# Fitting a helical minibinder to a CheX-like domain

A surface that mixes acidic, basic and nonpolar groups poses a chemical problem: a binder must cover the greasy parts while finding partners for polar groups that lose their water. Such a site, largely helical, lay on the target, a chemotaxis phosphatase CheX-like domain-containing protein from Betaproteobacteria.

Target sequence: MATLNETDLKLFVDSIRTYLKVTTRQEPQITSAFLGTEDLEGFEFNGIVTFSGSHNGHVVVSMPARLVREILLLQHETDLRDSNLLDAVGEIANTLAGNARKSLGSELDISVPVKVQGLNGIKARVRKHPYVITLRWNHYEAMVCVDMDRRH

Starting binder, 81 residues: SAEEFRAVYRLHRKIRRAIWALKRQGGINEEEKERIRKMIMRLIRFYRRARDPTLKELIREYLEDLADDLGSDEIDRLIDR

In silico complex, binder last:
Amino acid sequence: MATLNETDLKLFVDSIRTYLKVTTRQEPQITSAFLGTEDLEGFEFNGIVTFSGSHNGHVVVSMPARLVREILLLQHETDLRDSNLLDAVGEIANTLAGNARKSLGSELDISVPVKVQGLNGIKARVRKHPYVITLRWNHYEAMVCVDMDRRH
Amino acid sequence: SAEEFRAVYRLHRKIRRAIWALKRQGGINEEEKERIRKMIMRLIRFYRRARDPTLKELIREYLEDLADDLGSDEIDRLIDR
């Protein structure tokens, strides 16, 4: 019965907001935060980091191609192939997971990122009712999904 | 400058990819560890030279990311110098 508490959810909200603000110089608008359903559908590019140790679960960063492309262009990237878009969302997921580990303690282990292309990428990783953070950045929507359970 | 931002973005991505490759190998390649350390020292030099506060903030965030990736406070000690 481990429910993601308000402090833990705020951690991920603050992390994605800070990431986009610092790396692109454009702050996103967090548009909602809610408990999702099993039928949740995200965007085409998904970066996934798995939690183990003190917590089990994962974080998913889900973004449409145009958003990821704009982030890469702001970073002076010339390679806009789908493989580099996937790498980019994996990098973002890794940053969010690393921030979680920093805040929740060294007993939280995080995986190297896994990258999944397709609208069903979230379903492959989420077990029940993930916490869903939606945001808007530069007119594009994106999603961060968090599914974490404390082991003790 | 724009040149400094570009160099910092590129270096950070290069370091992060090298760390992930090392982790997939089980973390035992000492030559790769030394290469990563040298690249992090280059990023720290960018931090120390940076006069633009926006650039300093970016580099600080990147160094914190890398410290999390490595599970080490060695980077934090180097920043304080």
């Amino acid at each position: 019965m481990a429910t993601l508490n308000e402090t833990d959810l705020k951690l991920f909200v603050d992390s994605i907001r800070t990431y986009l603000k610092v790396t692109t110089r454009q702050e996103p608008q967090i548009t909602s935060a809610f408990l999702g359903t099993e039928d949740l559908e995200g965007f085409e590019f998904n970066g996934i980091v798995t939690f183990s140790g003190s917590h089990n679960g994962h974080v998913v960063v889900s973004m449409p191609a145009r958003l990821v492309r704009e982030i890469l262009l702001l970073q002076h990237e010339t390679d806009l192939r789908d493989s580099n878009l996937l790498d980019a969302v994996g990098e973002i997921a890794n940053t969010l997971a690393g921030n979680a580990r920093k805040s929740l303690g060294s007993e939280l282990d995080i995986s190297v990122p896994v990258k999944v292309q397709g609208l069903n990428g979230i379903k492959a990783r989420v077990r029940k009712h993930p916490y869903v953070i939606t945001l808007r950045w530069n007119h594009y929507e994106a999603m961060v999904c968090v599914d974490m359970d404390r082991r003790h | 400058s724009a040149e400094e931002f570009r160099a910092v973005y590129r270096l950070h991505r290069k370091i992060r990819r090298a760390i992930w490759a090392l982790k997939r190998q089980g973390g035992i390649n000492e030559e790769e560890k030394e290469r990563i350390r040298k690249m992090i020292m280059r990023l720290i030099r960018f931090y120390r030279r940076a006069r633009d506060p926006t650039l300093k903030e970016l580099i600080r965030e990147y160094l914190e990311d890398l410290a999390d990736d490595l599970g080490s406070d060695e980077i934090d000690r180097l920043i304080d110098r």

All structures were computed, and changes in binding reflect how a structure prediction model rated each variant's interface, not measurements. The binder faced the target with helices 1 and 3. Each candidate was made from, and compared with, the reference: the best design so far.

## Tyr9Ile

Binder Tyr9, in helix 1, hydrogen-bonded to the backbone of target Thr23 and packed against Gln75 and His76. Isoleucine sharply decreased predicted affinity, leaving no reliable pose. A short, branched side chain probably could not replace the ring's reach and polar tip.

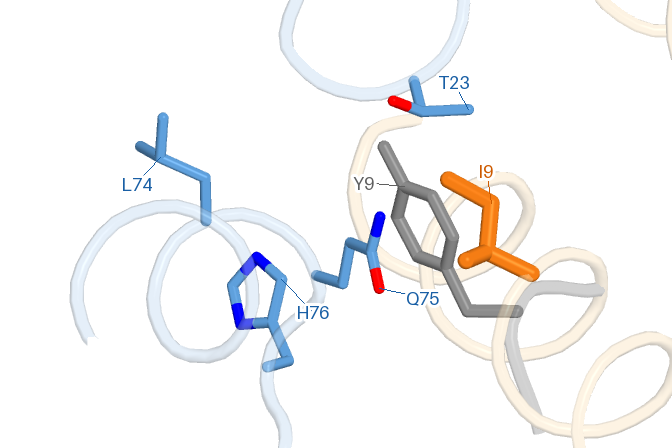
Tyr9Ile near target Thr23, Gln75 and His76, with the old side chain gray, the new one orange and target residues blue. Dashes in these pictures mark polar contacts in a single prediction; a bond that most other predictions lack is treated as absent in the text.

## Phe5Ile + Leu43Met

Binder Phe5 rested on target Arg25, while Leu43, in helix 2, had no persistent target contact. Predicted affinity decreased steeply, and the binder could not be placed confidently. Lost aromatic packing or disturbed internal packing might have been responsible; neither mutation was tested alone.

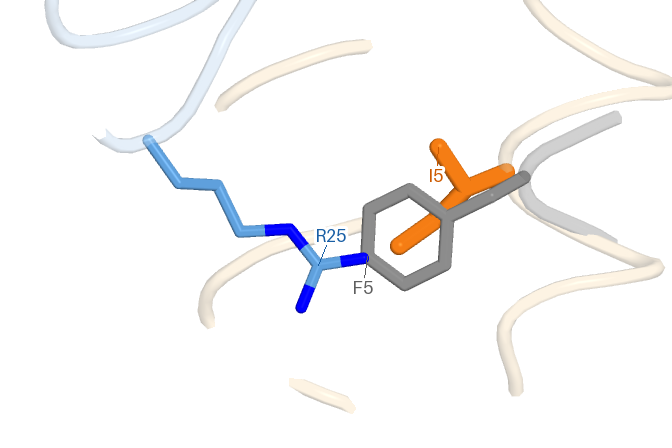
Phe5Ile, overlaid on the reference pose, beside target Arg25.

## Leu66Ile

Leu66, in binder helix 3, made no steady contact with the target. With isoleucine, predicted affinity increased, and this candidate became the reference. Ile66 also stayed off the target, though binder Phe5 gained packing on target His76 and binder Arg17 lost its hydrogen bond to Asn84. These contacts did not clearly explain the gain.

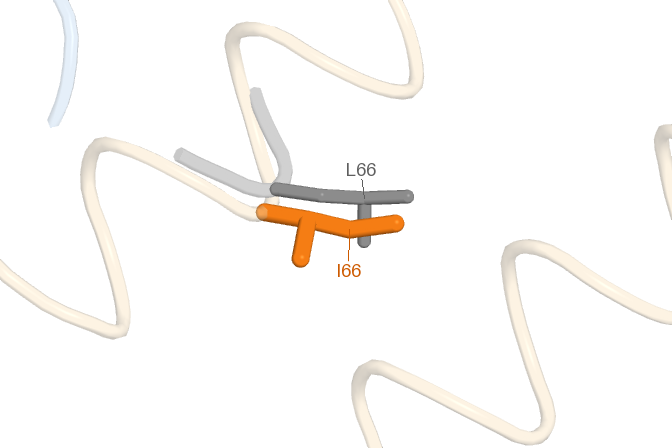
Leu66Ile, with no target residue close enough to draw.

## Asp68Ser

Binder Asp68, in helix 3, packed on target Gly98 and formed a salt bridge with Lys102. Serine increased predicted affinity and was carried forward. It kept the packing and hydrogen-bonded to the Gly98 backbone. Glycine leaves the main chain accessible, and a small neutral group may approach it at less desolvation cost than a carboxylate.

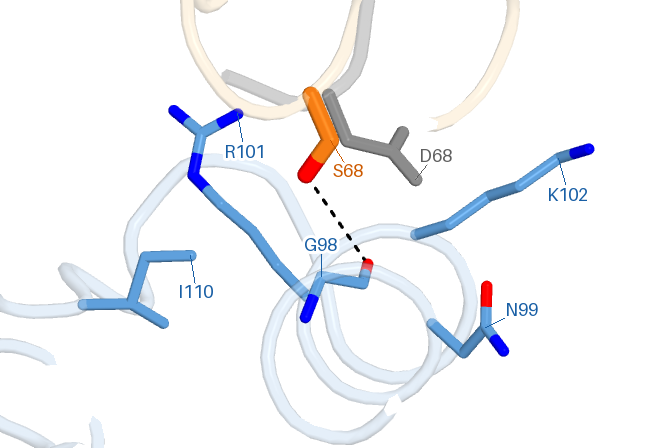
Asp68Ser near target Gly98, Arg101 and Lys102.

## Asp65Asn

Binder Asp65 packed against target Thr95 and hydrogen-bonded to it. The amide decreased predicted affinity and was dropped. Asn65 retained only the packing, and binder Tyr9 lost a hydrogen bond it had by then formed with target Glu77. The carboxylate was probably the better acceptor for the threonine hydroxyl.

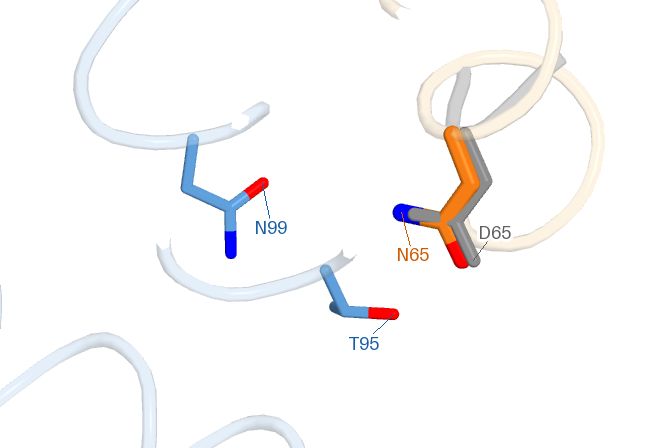
Asp65Asn beside target Thr95 and Asn99.

## Tyr9Val + Arg16Lys

Binder Tyr9 now touched target Gln75 and Glu77, while Arg16 packed and hydrogen-bonded among Glu91, Asn94 and Thr95. A large decrease in predicted affinity followed, with no dependable pose. Valine's resemblance to isoleucine made position 9 the likelier culprit, although the pair could not establish that.

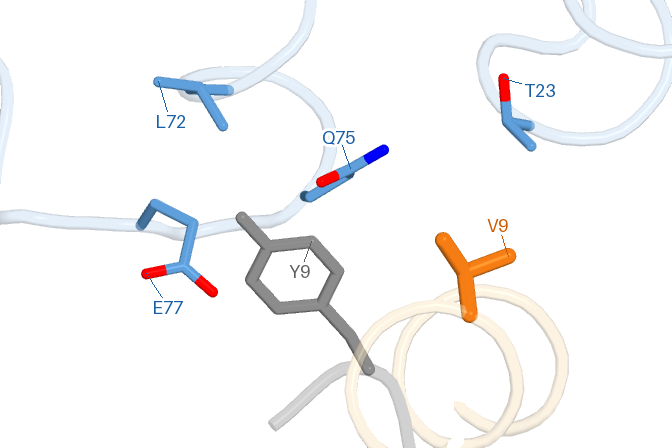
Tyr9Val near target Thr23, Leu72, Gln75 and Glu77.

## Ser68Asn

Binder Ser68 lay against target Gly98, hydrogen-bonded to its backbone. Predicted affinity increased with asparagine, giving a new reference. Asn68 preserved those contacts and added a backbone hydrogen bond with target Arg101. Its amide, still compact and neutral, perhaps offered more ways to pair with nearby polar groups.

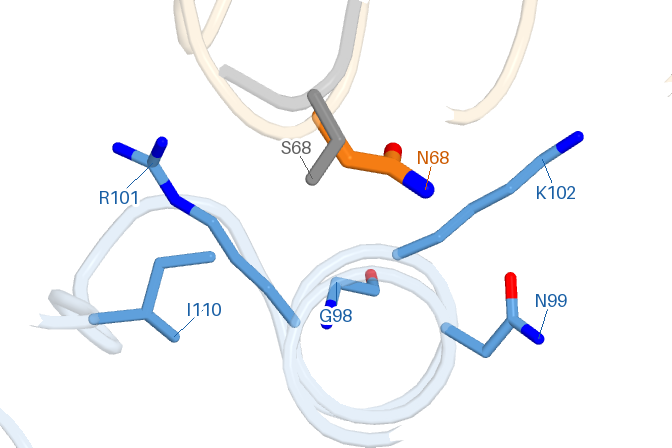
Ser68Asn near target Gly98, Asn99 and Arg101.

## Gly71Leu

Gly71, in the binder loop after helix 3, only grazed target Arg101. Leucine decreased predicted affinity greatly, and no trustworthy complex emerged. The loop may have needed a backbone conformation that favors glycine, or lacked room for a side chain.

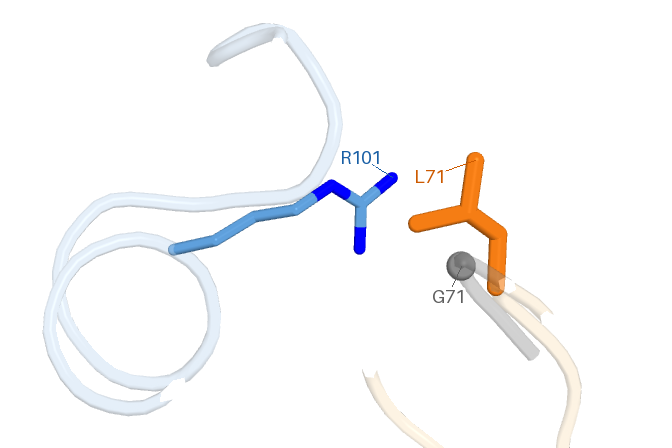
Gly71Leu beside target Arg101.

## Arg13Gln + Glu64Phe

Binder Arg13 formed salt bridges with target Glu77 and Glu91 and a hydrogen bond with Asn84; binder Glu64 paired with Lys102. Predicted affinity decreased drastically, and the placement became uncertain. Removing complementary charges from both binding helices was a plausible cause, but their shares could not be separated.

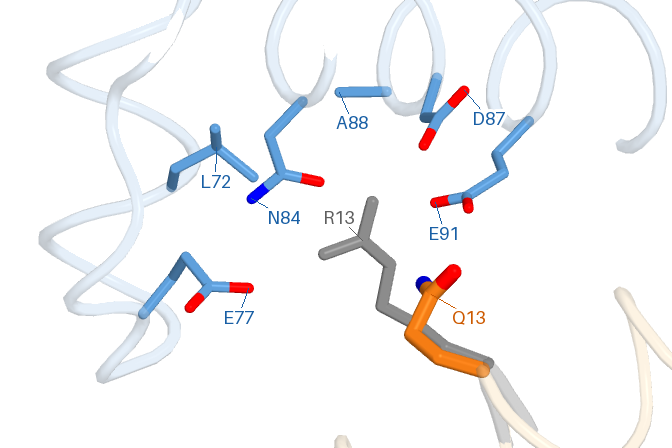
Arg13Gln, overlaid on the reference pose, among target Glu77, Asn84, Asp87 and Glu91.

## Asn68Tyr

Binder Asn68 engaged target Gly98 and Arg101. Tyrosine brought a decrease in predicted affinity and was not kept. The ring packed on target Arg101 and Ile110 and hydrogen-bonded to Asp109 and the Ile110 backbone, but the pose shifted and binder Tyr9 left Glu77. Its bulk apparently won local contacts at the expense of the overall fit.

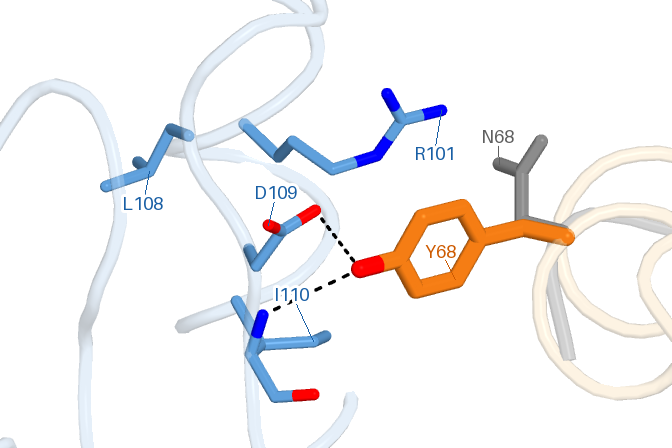
Asn68Tyr near target Arg101, Asp109 and Ile110, with the earlier binder overlaid on the new pose.

## Phe5Leu

By this stage binder Phe5 only brushed target Arg25 and His76. Leucine left predicted affinity essentially unchanged, so the reference stood. Leu5 packed on target Gln75 and His76, while binder Tyr9 and Arg13 lost contact with Glu77. Gains and losses may have cancelled; a ring seemed dispensable here.

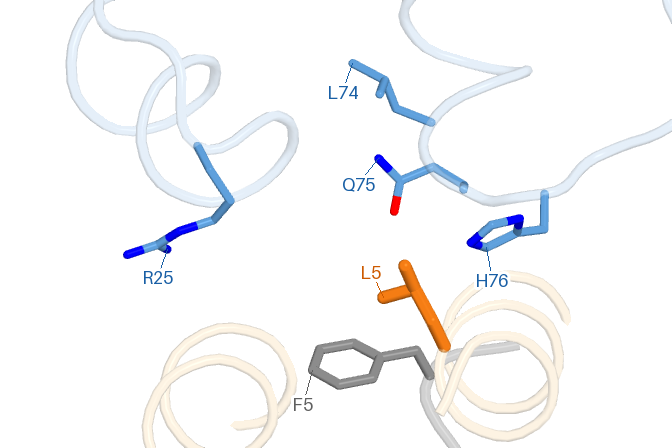
Phe5Leu near target Arg25, Gln75 and His76.

## Trp20Asp

Binder Trp20, in helix 1, spread across target Glu91, Asn94, Val112 and Pro113. With aspartate, predicted affinity decreased severely, and no credible pose remained. The mutation removed a broad cover for valine and proline and put negative charge near a glutamate, both probably costly.

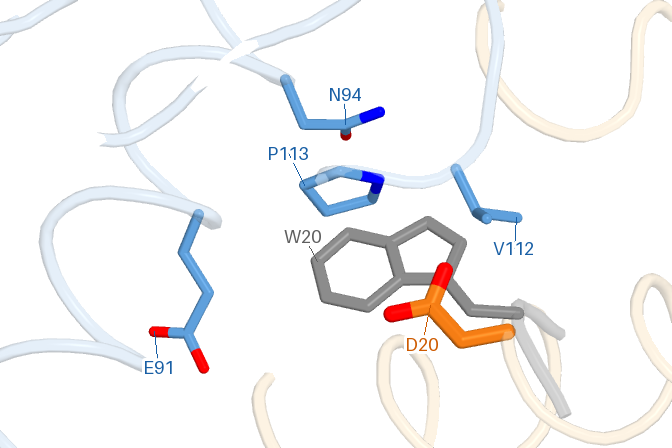
Trp20Asp, overlaid on the reference pose, near target Glu91, Asn94, Val112 and Pro113.

## Tyr9Ile in the updated reference

Binder Tyr9 packed on target Gln75 and Glu77 and hydrogen-bonded to the latter. Isoleucine again caused a large decrease in predicted affinity, without a settled pose. The mutations retained in helix 3 evidently could not compensate for losing the ring.

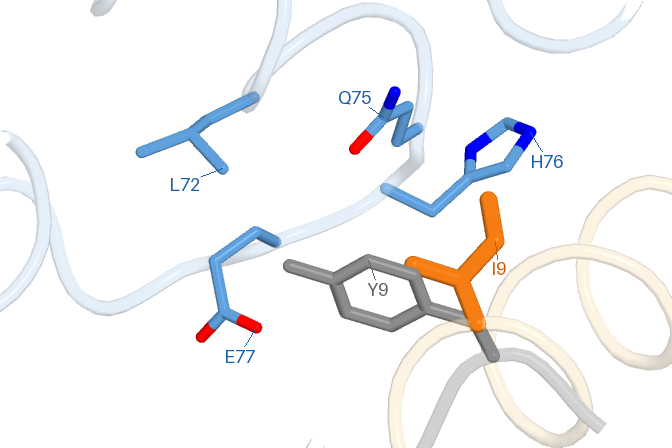
Tyr9Ile near target Leu72, Gln75, His76 and Glu77.

## Tyr9Trp + Glu61Phe

Binder Tyr9 had the same partners, while Glu61, in helix 3, packed on target Val22. Together the mutations increased predicted affinity, and both entered the reference.

Trp9 packed on target Leu72 and Gln75 and still hydrogen-bonded to Glu77, which also gained a salt bridge from binder Arg10. Phe61 nestled against target Thr18, Tyr19, Val22, Thr23 and Thr95. Broader nonpolar burial probably outweighed losses that included the Glu64 bridge to target Lys102 and the Asn68 hydrogen bond to target Gly98. Neither ring could be credited individually.

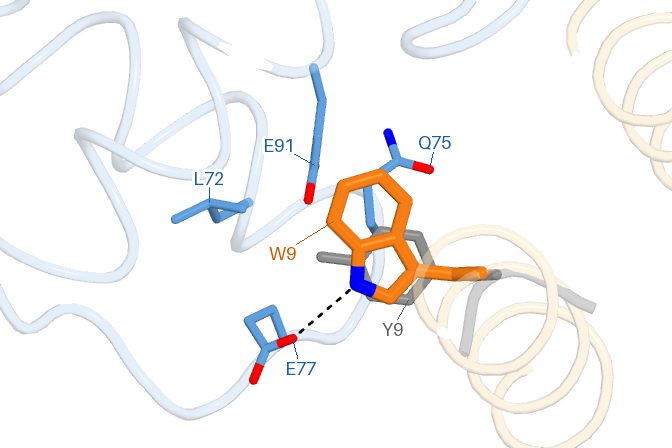
Tyr9Trp near target Leu72, Gln75, Glu77 and Glu91.

## Arg16Lys + Thr54Arg

Binder Arg16 packed on target Glu91 and hydrogen-bonded to Asn94 and Thr95; Thr54, in helix 3, touched Arg25. Predicted affinity held roughly steady, and neither mutation was adopted. Lys16 kept only the Asn94 bond, while Arg54 packed against Arg25 despite their like charges. Lysine's apparent tolerance here supported blaming valine for the Tyr9Val + Arg16Lys result.

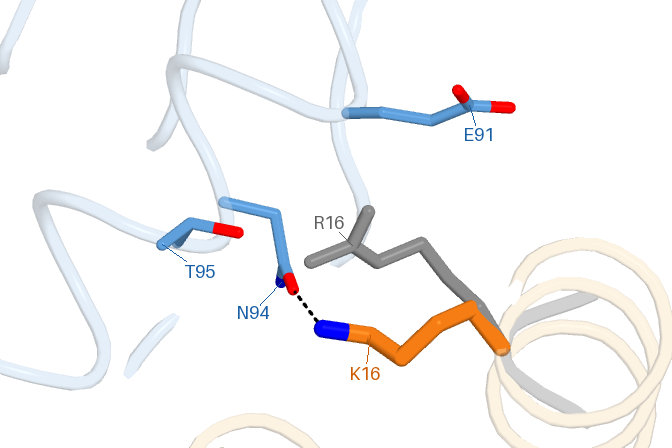
Arg16Lys near target Glu91, Asn94 and Thr95.

## Arg13Val

Binder Arg13 still bridged target Glu77 and Glu91 and bonded to Asn84. Predicted affinity decreased with valine, which was discarded. Val13 scarcely reached Glu91, and binder Trp9, Arg16 and Arg17 also lost polar contacts. A long, positive side chain appeared to organize the network over this acidic patch.

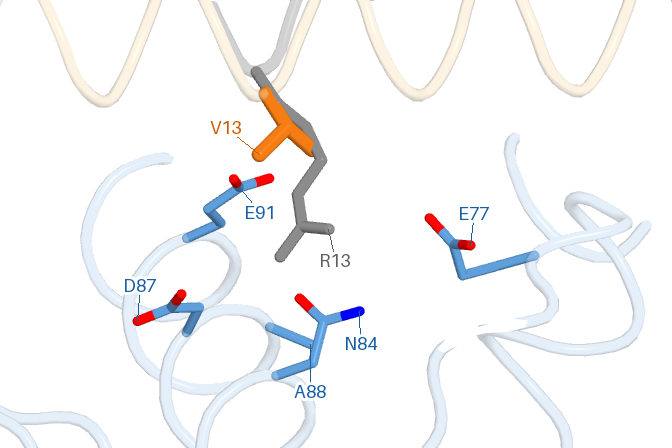
Arg13Val among target Glu77, Asn84, Asp87 and Glu91.

## Arg24Gln

Binder Arg24, in helix 1, leaned on target Val112. Glutamine made little difference to predicted affinity, and arginine stayed. Gln24 packed on the same valine, suggesting that this contact depended on the side chain's methylene groups rather than its charge.

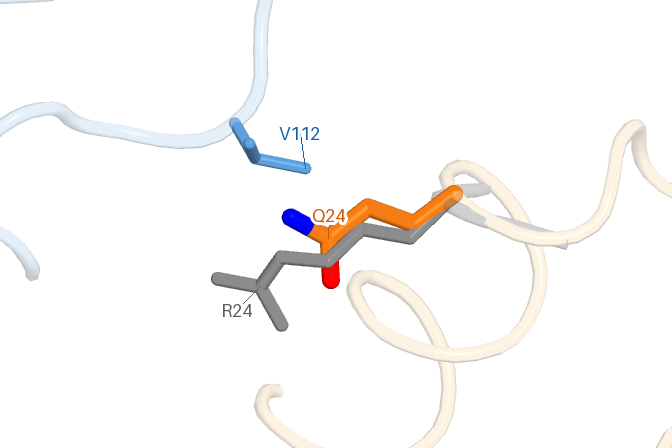
Arg24Gln beside target Val112.

## Leu22Asn + Thr54Arg

Leu22, in binder helix 1, had no lasting target contact, while Thr54 rested on target Arg25. No appreciable change in predicted affinity resulted, so the reference remained. Asn22 made no steady contact either, and Arg54 again lay against Arg25. Packing between the arginines may have offset their repulsion.

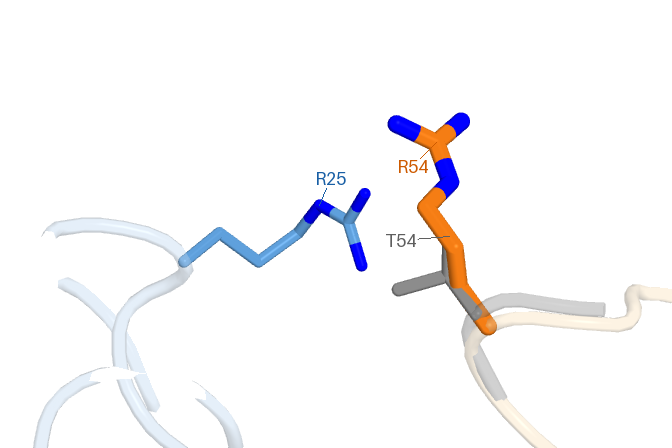
Thr54Arg beside target Arg25.

## The final design

The best design carried Tyr9Trp + Glu61Phe + Leu66Ile + Asp68Asn. Its predicted affinity had increased greatly over the start, and its interface was confidently modelled.

Final sequence: SAEEFRAVWRLHRKIRRAIWALKRQGGINEEEKERIRKMIMRLIRFYRRARDPTLKELIRFYLEDIANDLGSDEIDRLIDR

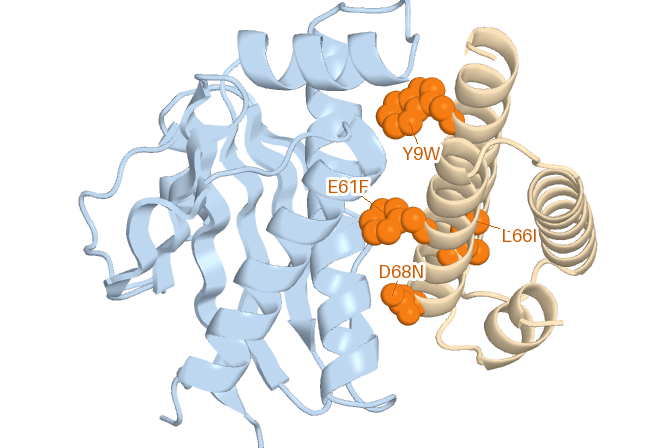
The final complex, with the target pale blue, the binder pale orange and side chains that differ from the start as orange spheres.

## What this target wants from a binder

On binder helix 1, the predictions favored a large aromatic hydrogen-bond donor at position 9, facing target Leu72, Gln75 and Glu77, and tryptophan at 20, covering Val112 and Pro113. Between them, arginine at 13 suited target Glu77 and Glu91, with binder Arg10, Arg16 and Arg17 completing the polar network.

On helix 3, they favored aspartate at 65 against target Thr95 and a compact, neutral, polar residue at 68 near Gly98, Asn99 and Lys102. Phenylalanine at 61 covered the patch around target Tyr19 and Val22, though it was tested only alongside Trp9. Isoleucine at 66 seemed to help indirectly.

Binder positions 22, 24 and 54 tolerated the substitutions tried, as did 5 with leucine and 16 with lysine. The predictions argued against short, branched residues at 9 or 13, aspartate at 20, asparagine at 65, a bulky ring at 68 and leucine in place of Gly71.